# Tuning a minibinder against a redoxin domain-containing protein

Target, a redoxin domain-containing protein from Actinomycetes: MLTTGETPRQVPLTEHTGRQVTLGGPAARPVLAVFVPFAFSPVCSDELSRLNTVLPELTAAADVVAVSCDPVASLRAWADHDGLGFPLLSDFWPHGAAAQTYGVFDPEQGHARRASVLLDTEGVIRWTTLSPAGKGRDPQLYLAAVGRLVGG

Starting binder: SKSKEVVKYLLKVAKETKDFAVAIQALDLALAIAFYENPGFLEYQVGNIKELQKKYKGKDESLIRSQLEKIKYFSKFASPEVREKIEKILEKIE

Co-folded model of the target and the binder:
């Protein structure tokens, strides 16, 4: 997994809406990238629903995206089903390219690990977290990390 | 009914396309739509993935593994009978 102070390569991805976007590189705002194993997983759905509840506070200071190795259409279905209010980025093709770039791809499972990274406006990693399988990430950690970044 | 029509179309796309990634994408979405109304779809989906694996031998093992892992994961939310059947089928694959 990449660490604080590293600058990941820019990775072109497709948003669940079909829009082309780039993860990493210079940006107008910090980016919180939440890697998830796969769409419709109950643990992932609970995590992203909890993230949805703090989204206004987070998006006051940073852009929030989730990233998984699922196809665009599956991510769109998931966002509609769960009412997710932030972009879901498809890392489906080349399979796991973004997850591999960030060192969070699990080759035995064929999907991303439960990792989150906070990128500053220069695309530099300022904070990371990695959760074990089956444990959801606490969105209060995101609020704290974003607050430290923009406050300093 | 609209869900059943979409699933039928996606299964047709997966069968007829010559693009491995398009086939996987069609099957992935078909599973996501069909599972909640018909957990028995999991067994049918294992067969679909095995056919793609045979047809596209040597292509993108990570895509195949991801799809089989999703089937295994979704089986945890099916009846005990369906879950045990899926686990036995998946053991025979690898």
């Amino acid at each position: 997994m990449l660490t604080t102070g590293e600058t990941p390569r820019q990775v072109p991805l497709t948003e669940h809406t079909g829009r082309q976007v780039t993860l990493g590189g210079p940006a107008a705002r910090p980016v919180l990238a939440v890697f998830v194993p796969f769409a419709f997983s109950p643990v992932c759905s609970d995590e992203l629903s909890r993230l949805n509840t703090v989204l206004p506070e987070l998006t006051a200071a940073a852009d929030v995206v989730a990233v998984s190795c699922d196809p665009v259409a599956s991510l769109r279905a998931w966002a509609d089903h769960d009412g997710l209010g932030f972009p879901l980025l498809s890392d489906f093709w080349p399979h796991g390219a973004a997850a591999q770039t960030y060192g969070v791809f699990d080759p035995e499972q064929g999907h991303a690990r439960r990792a989150s990274v906070l990128l500053d406006t220069e695309g530099v990693i300022r904070w990371t977290t990695l959760s074990p399988a089956g444990k959801g990430r606490d969105p209060q950690l995101y609020l704290a990390a974003v607050g430290r970044l923009v406050g300093g | 009914s609209k869900s059943k029509e979409v699933v039928k179309y996606l299964l047709k796309v997966a069968k007829e396309t010559k693009d491995f990634a398009v086939a996987i994408q069609a099957l992935d979405l078909a599973l996501a739509i069909a599972f909640y109304e018909n957990p028995g779809f999991l067994e049918y989906q294992v067969g679909n993935i095995k056919e793609l694996q045979k047809k596209y031998k040597g292509k993108d093992e990570s895509l195949i593994r991801s799809q089989l892992e999703k089937i295994k994961y979704f089986s945890k939310f099916a009846s005990p009978e369906v879950r045990e059947k899926i686990e036995k089928i998946l053991e025979k694959i690898e």

All structures and binding effects described here were computed, and none was tested in the laboratory.

## 1. E69R and Y73Q

For the binder carrying E69R and Y73Q, predicted association with the target was on par with the starting design. Both positions lay in binder helix 4. R69 retained the glutamate's contact with target Q109 and also reached E108. Q73 kept the tyrosine's contact with target F38, lost S41 and hydrogen-bonded to Q109. Gains and losses may have canceled, and the starting design remained the template.

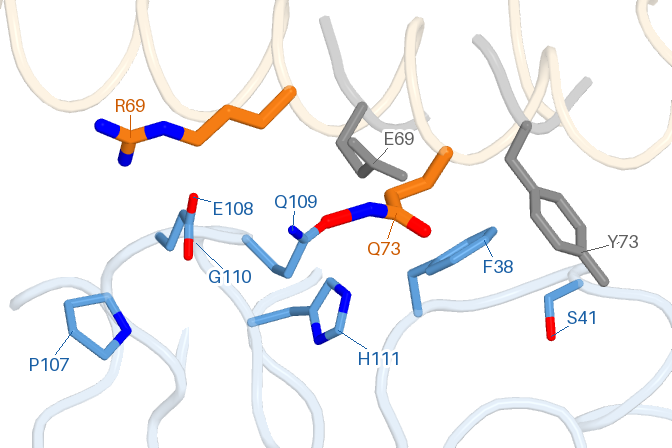
E69R and Y73Q near target F38, S41, E108 and Q109, with old side chains in gray, new ones in orange and target residues in blue. Throughout, dashed lines are the polar contacts of just the one model drawn; only those that persist from model to model count as bonds in the text.

## 2. S62M and K70R

Put simply, S62M and K70R were predicted to make the binder stick far less tightly. In the template's helix 4, S62 only grazed target H95, while K70 lay against target F38 and formed a salt bridge with D70. The variant could not be placed reliably. Arginine preserves the charge, but its broader tip may have fitted poorly, although the methionine could also have contributed.

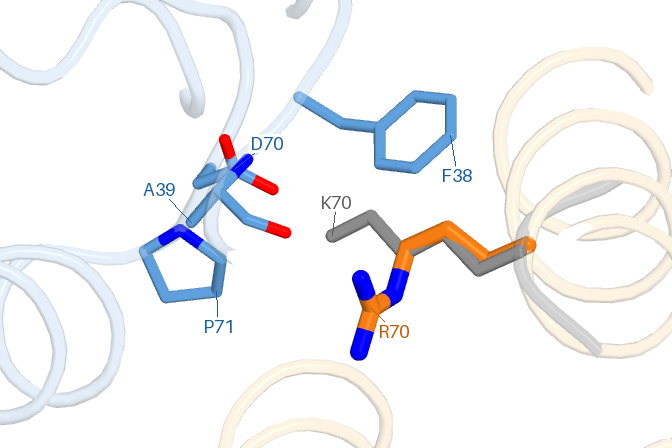
K70R laid onto the template's pose, beside target F38, A39, D70 and P71.

## 3. Y73T and F77M

Taken together, Y73T and F77M appeared to disfavor modeled binding strongly. These helix 4 rings had rested on the target, Y73 against F38 and S41, and F77 against P42. No dependable arrangement emerged for the variant. Losing both rings plausibly removed too much contact surface, and threonine is also a poor helix former.

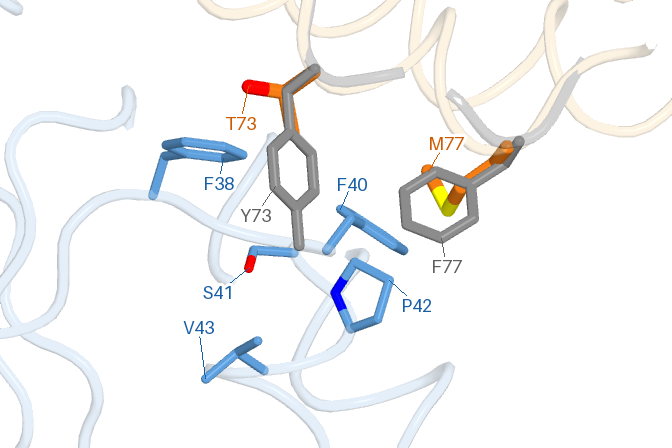
Y73T and F77M laid onto the template's pose, near target F38, S41 and P42.

## 4. E69Q

Given E69Q, the model expected improved binding. Like the glutamate, binder Q69 touched target Q109, but it added a hydrogen bond to the backbone of E108. Binder Y73 also gained contact with target P37. An amide can donate a hydrogen bond where a carboxylate cannot, which may explain the benefit. This variant became the template.

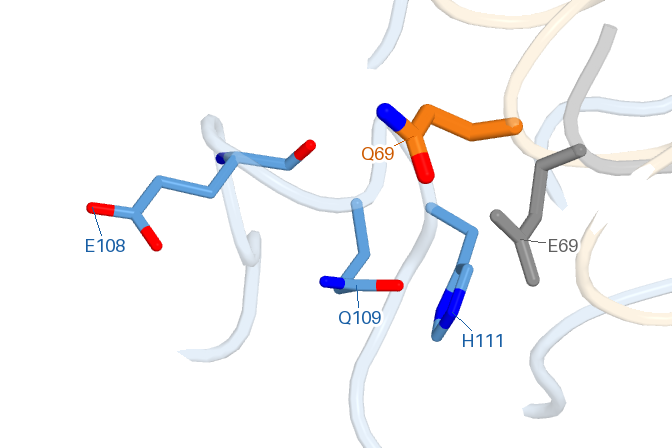
E69Q beside target E108, Q109 and H111.

## 5. A32G and F35Y

Our model estimated that A32G and F35Y, both in helix 2, boosted binding. Binder A32 had leaned on target F40, which glycine only brushed. Neither ring at position 35 made a consistent target contact, and binder F74 lost touch with target F38. These contacts did not explain the improvement. Both substitutions entered the template.

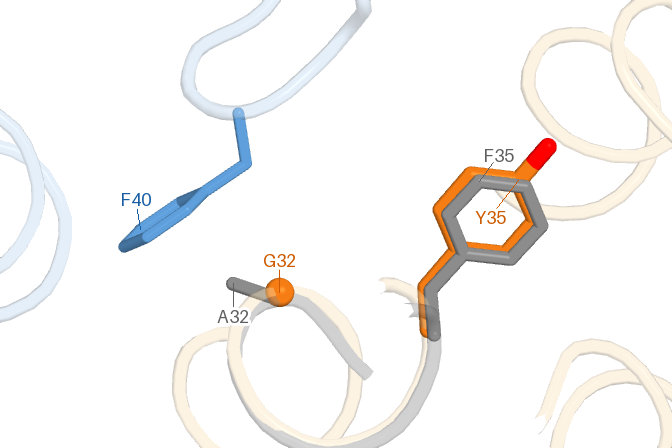
A32G and F35Y near target F40.

## 6. L29I and D60H

The prediction for L29I with D60H was severely impaired binding. In helix 2, L29 had contacted target S74 and made a backbone hydrogen bond with it. Isoleucine touched target A73 and S74 but lacked that bond. In a binder loop, D60 had rested against target W93, whereas histidine found no lasting partner. Either loss could have mattered, and the template was unchanged.

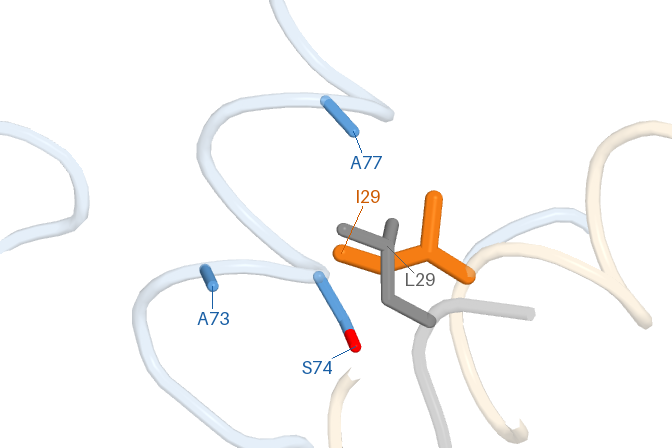
L29I beside target A73, S74 and A77.

## 7. S62Y and S66M

For the binder carrying S62Y and S66M, computed association was strongly favored over the template. In helix 4, S62 had lacked a stable contact, but tyrosine reached target H95. M66 preserved the serine's contact with H95 and extended to target G110. The larger side chains probably covered surface that the serines had left exposed.

Elsewhere, binder Y35 settled against target F40 and hydrogen-bonded to its backbone, and binder Y36 met target P42. Binder Q69 lost its hydrogen bond to target E108, and binder F74 left target F40. Neither substitution could be credited alone, and both were carried forward.

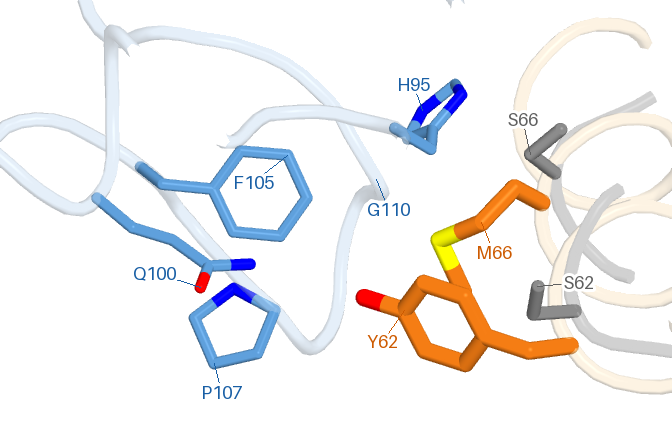
S62Y and S66M near target H95, F105, P107 and G110.

## 8. L63P

L63P was predicted to make the binder hold the target far less tightly. Leucine in helix 4 had nestled against target F92, W93 and H95, while proline reached only H95. Proline offers less nonpolar surface and lacks the backbone hydrogen that a helix uses, so both packing and helix geometry may have suffered. Binder Y36 and F74 gained contacts, but L29 lost its packing against target S74, and binder Y35 disengaged from target F40.

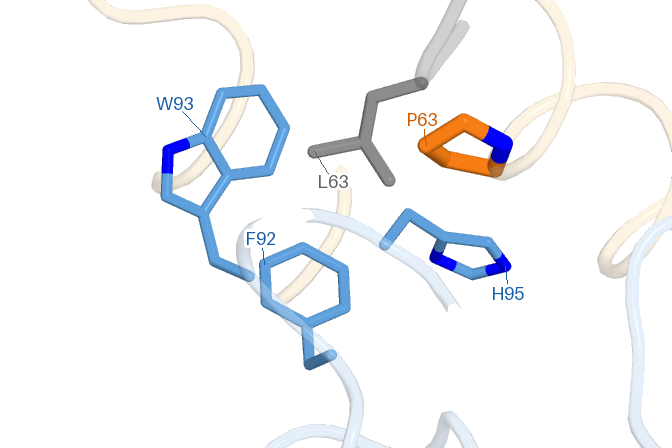
L63P beside target F92, W93 and H95.

## 9. F20E and E91K

As a pair, F20E and E91K appeared to disfavor predicted binding greatly. Neither binder position, in helices 2 and 5 respectively, touched the target consistently before or after. Contacts nevertheless rearranged: binder Q25 met target F92, binder L29 moved from target S74 to A73, and binder Y36 replaced Y35 against target F40. The effect was presumably indirect, perhaps through disturbance of the binder's own fold.

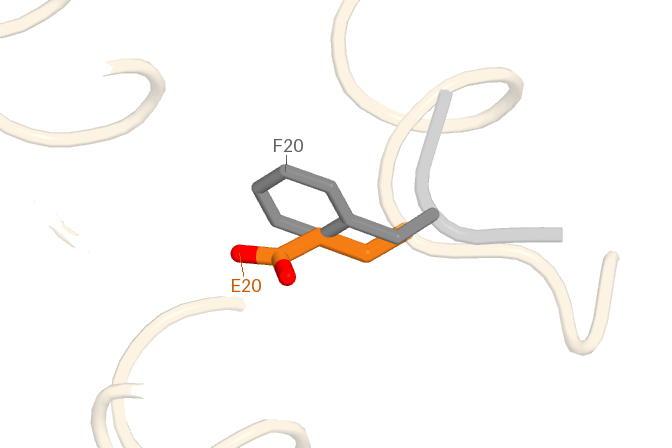
F20E with the template laid onto the new pose and no target residue near enough to be drawn.

## 10. L63P and K70R

Given L63P and K70R, the model expected greatly diminished binding. Binder P63 retained the leucine's contacts with target F92 and H95 but lost W93. Binder R70 kept the salt bridge to target D70, yet lay against S74 instead of F38. The binder shifted, and its Y35 again let go of target F40. L63P had already been costly alone, so arginine's share was unclear.

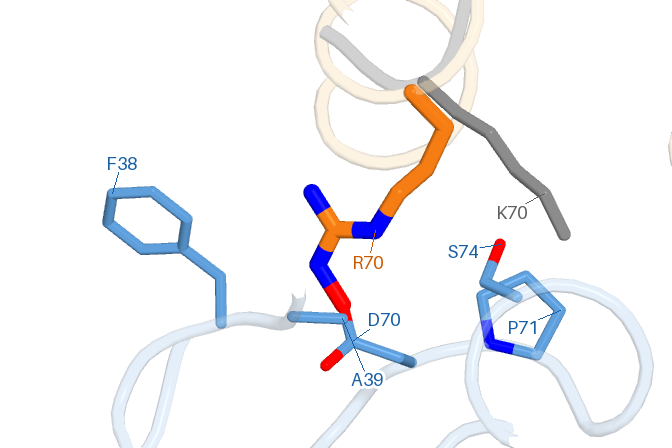
K70R near target F38, D70 and S74, with the template laid onto the new pose.

## 11. I24F and K70R

Our model estimated that I24F with K70R diminished binding sharply. Binder I24, in helix 2, had touched target F92, while binder K70 had engaged target F38 and D70. The variant's position was too uncertain to assign contacts. Another steep drop involving K70R suggested that positive charge was insufficient there, although arginine had always come with a second substitution.

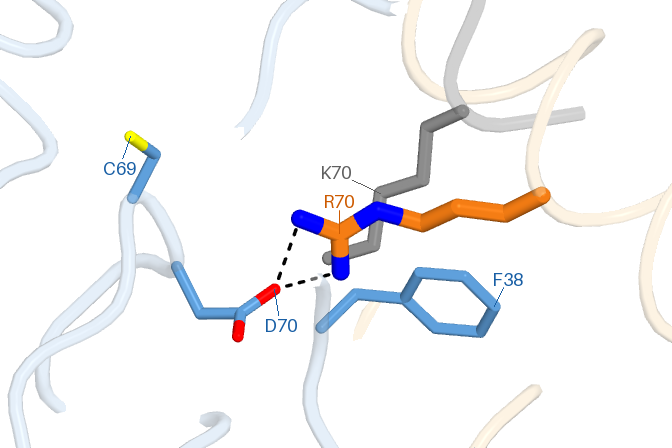
K70R beside target F38, C69 and D70.

## 12. A21V and D28Y

For A21V with D28Y, the model returned severely impaired binding. In helix 2, A21 had made no regular target contact, whereas D28 had touched target P71 and hydrogen-bonded to S74, despite lying near the like-charged D70. The variant yielded no trustworthy complex. Tyrosine may have been too bulky for this polar site, though a contribution from valine could not be excluded.

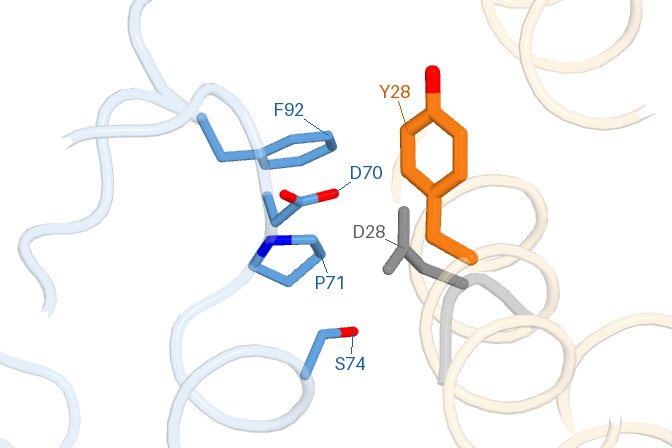
D28Y near target D70, P71, S74 and F92.

## 13. K70M

For the binder carrying K70M, predicted association was strongly disfavored relative to the template. Methionine resembles the nonpolar stem of lysine and might have accommodated target F38, but it cannot form a salt bridge with target D70. No reliable binding geometry was found. This single substitution pointed to the lysine's charged tip as an anchor.

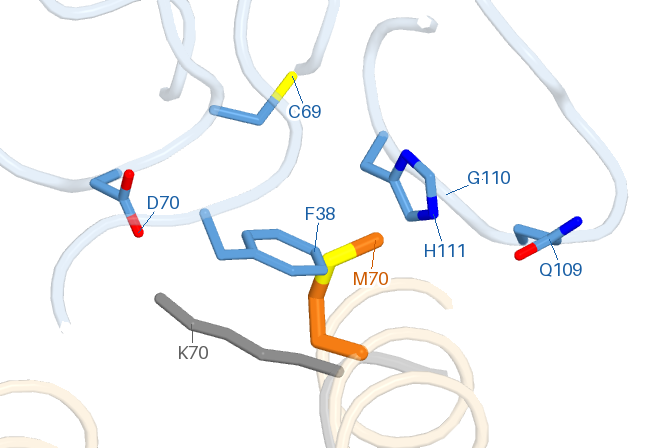
K70M laid onto the template's pose, near target F38, C69, D70 and H111.

## 14. D28T

Put simply, D28T made the binder stick far less tightly in the model. Threonine removed the potential repulsion from target D70, yet the variant had no well-defined placement. Its branched side chain may have failed to reproduce aspartate's fit against target P71 and its hydrogen bond to S74. An apparent charge conflict can belong to a useful contact.

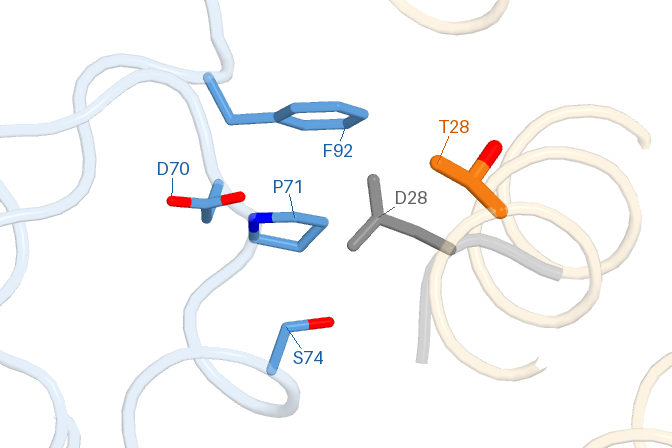
D28T laid onto the template's pose, beside target D70, P71, S74 and F92.

## 15. I24F and E84K

Taken together, I24F and E84K appeared to disfavor computed binding. Binder F24 touched target F92 as isoleucine had, and position 84 in helix 5 had no persistent target contact in either form. Binder Y35 gave up its packing and hydrogen bond with target F40 for contact with P42, while binder Y36 moved from target P42 to H81. The larger ring may have nudged helix 2, but its effect was not separated from the charge reversal.

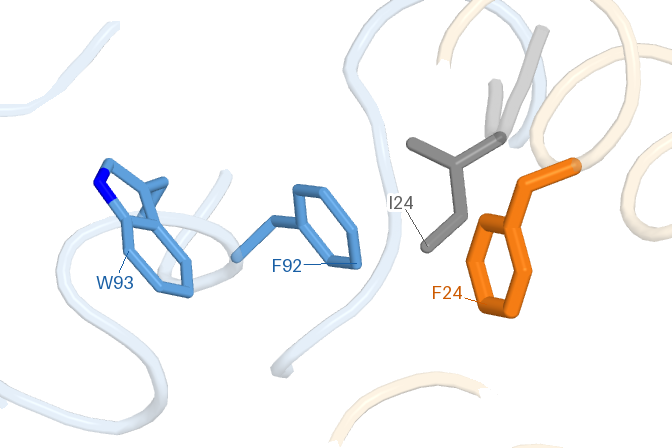
I24F beside target F92 and W93.

## The resulting design and what this target favors

The best design was variant 7, which carried A32G, F35Y, S62Y, S66M and E69Q. It was predicted to bind far better than the starting design, with a confidently modeled interface.

Final binder: SKSKEVVKYLLKVAKETKDFAVAIQALDLALGIAYYENPGFLEYQVGNIKELQKKYKGKDEYLIRMQLQKIKYFSKFASPEVREKIEKILEKIE

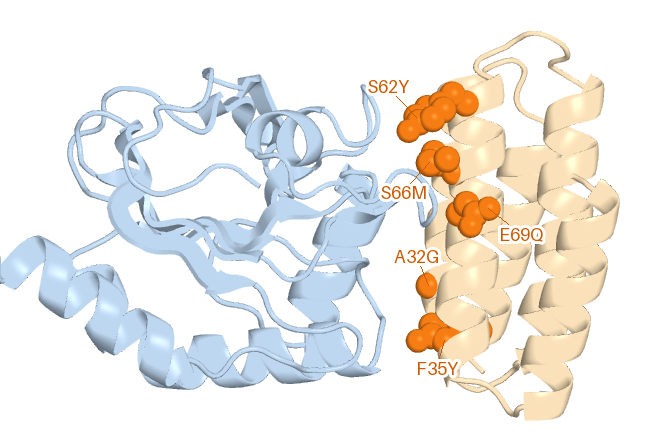
The final complex, with the target in pale blue, the binder in pale orange and side chains that differ from the start as orange spheres.

The predictions favored keeping two polar binder residues: lysine at 70, paired with target D70 beside F38, and aspartate at 28, hydrogen-bonded to target S74. Around them, they favored broad side-chain packing. On helix 4, this meant leucine at 63 against target F92, W93 and H95, with tyrosine at 62 and methionine at 66 together covering H95. Neutral glutamine was preferred to glutamate at 69, although its hydrogen bond did not persist.

Along the target's P37 to P42 stretch, the best model placed aromatic binder residues at 35, 36, 73, 74 and 77, though glutamine at 73 had been tolerated alongside E69R. Binder Y35's hold on target F40 vanished in several variants predicted to bind more weakly.

The predictions argued most directly against proline at 63, an uncharged methionine at 70 and threonine at 28. Paired substitutions also cautioned against arginine at 70, bulky rings at 24 or 28, removing the rings at 73 and 77 together, and assuming that residues outside the interface can be changed freely.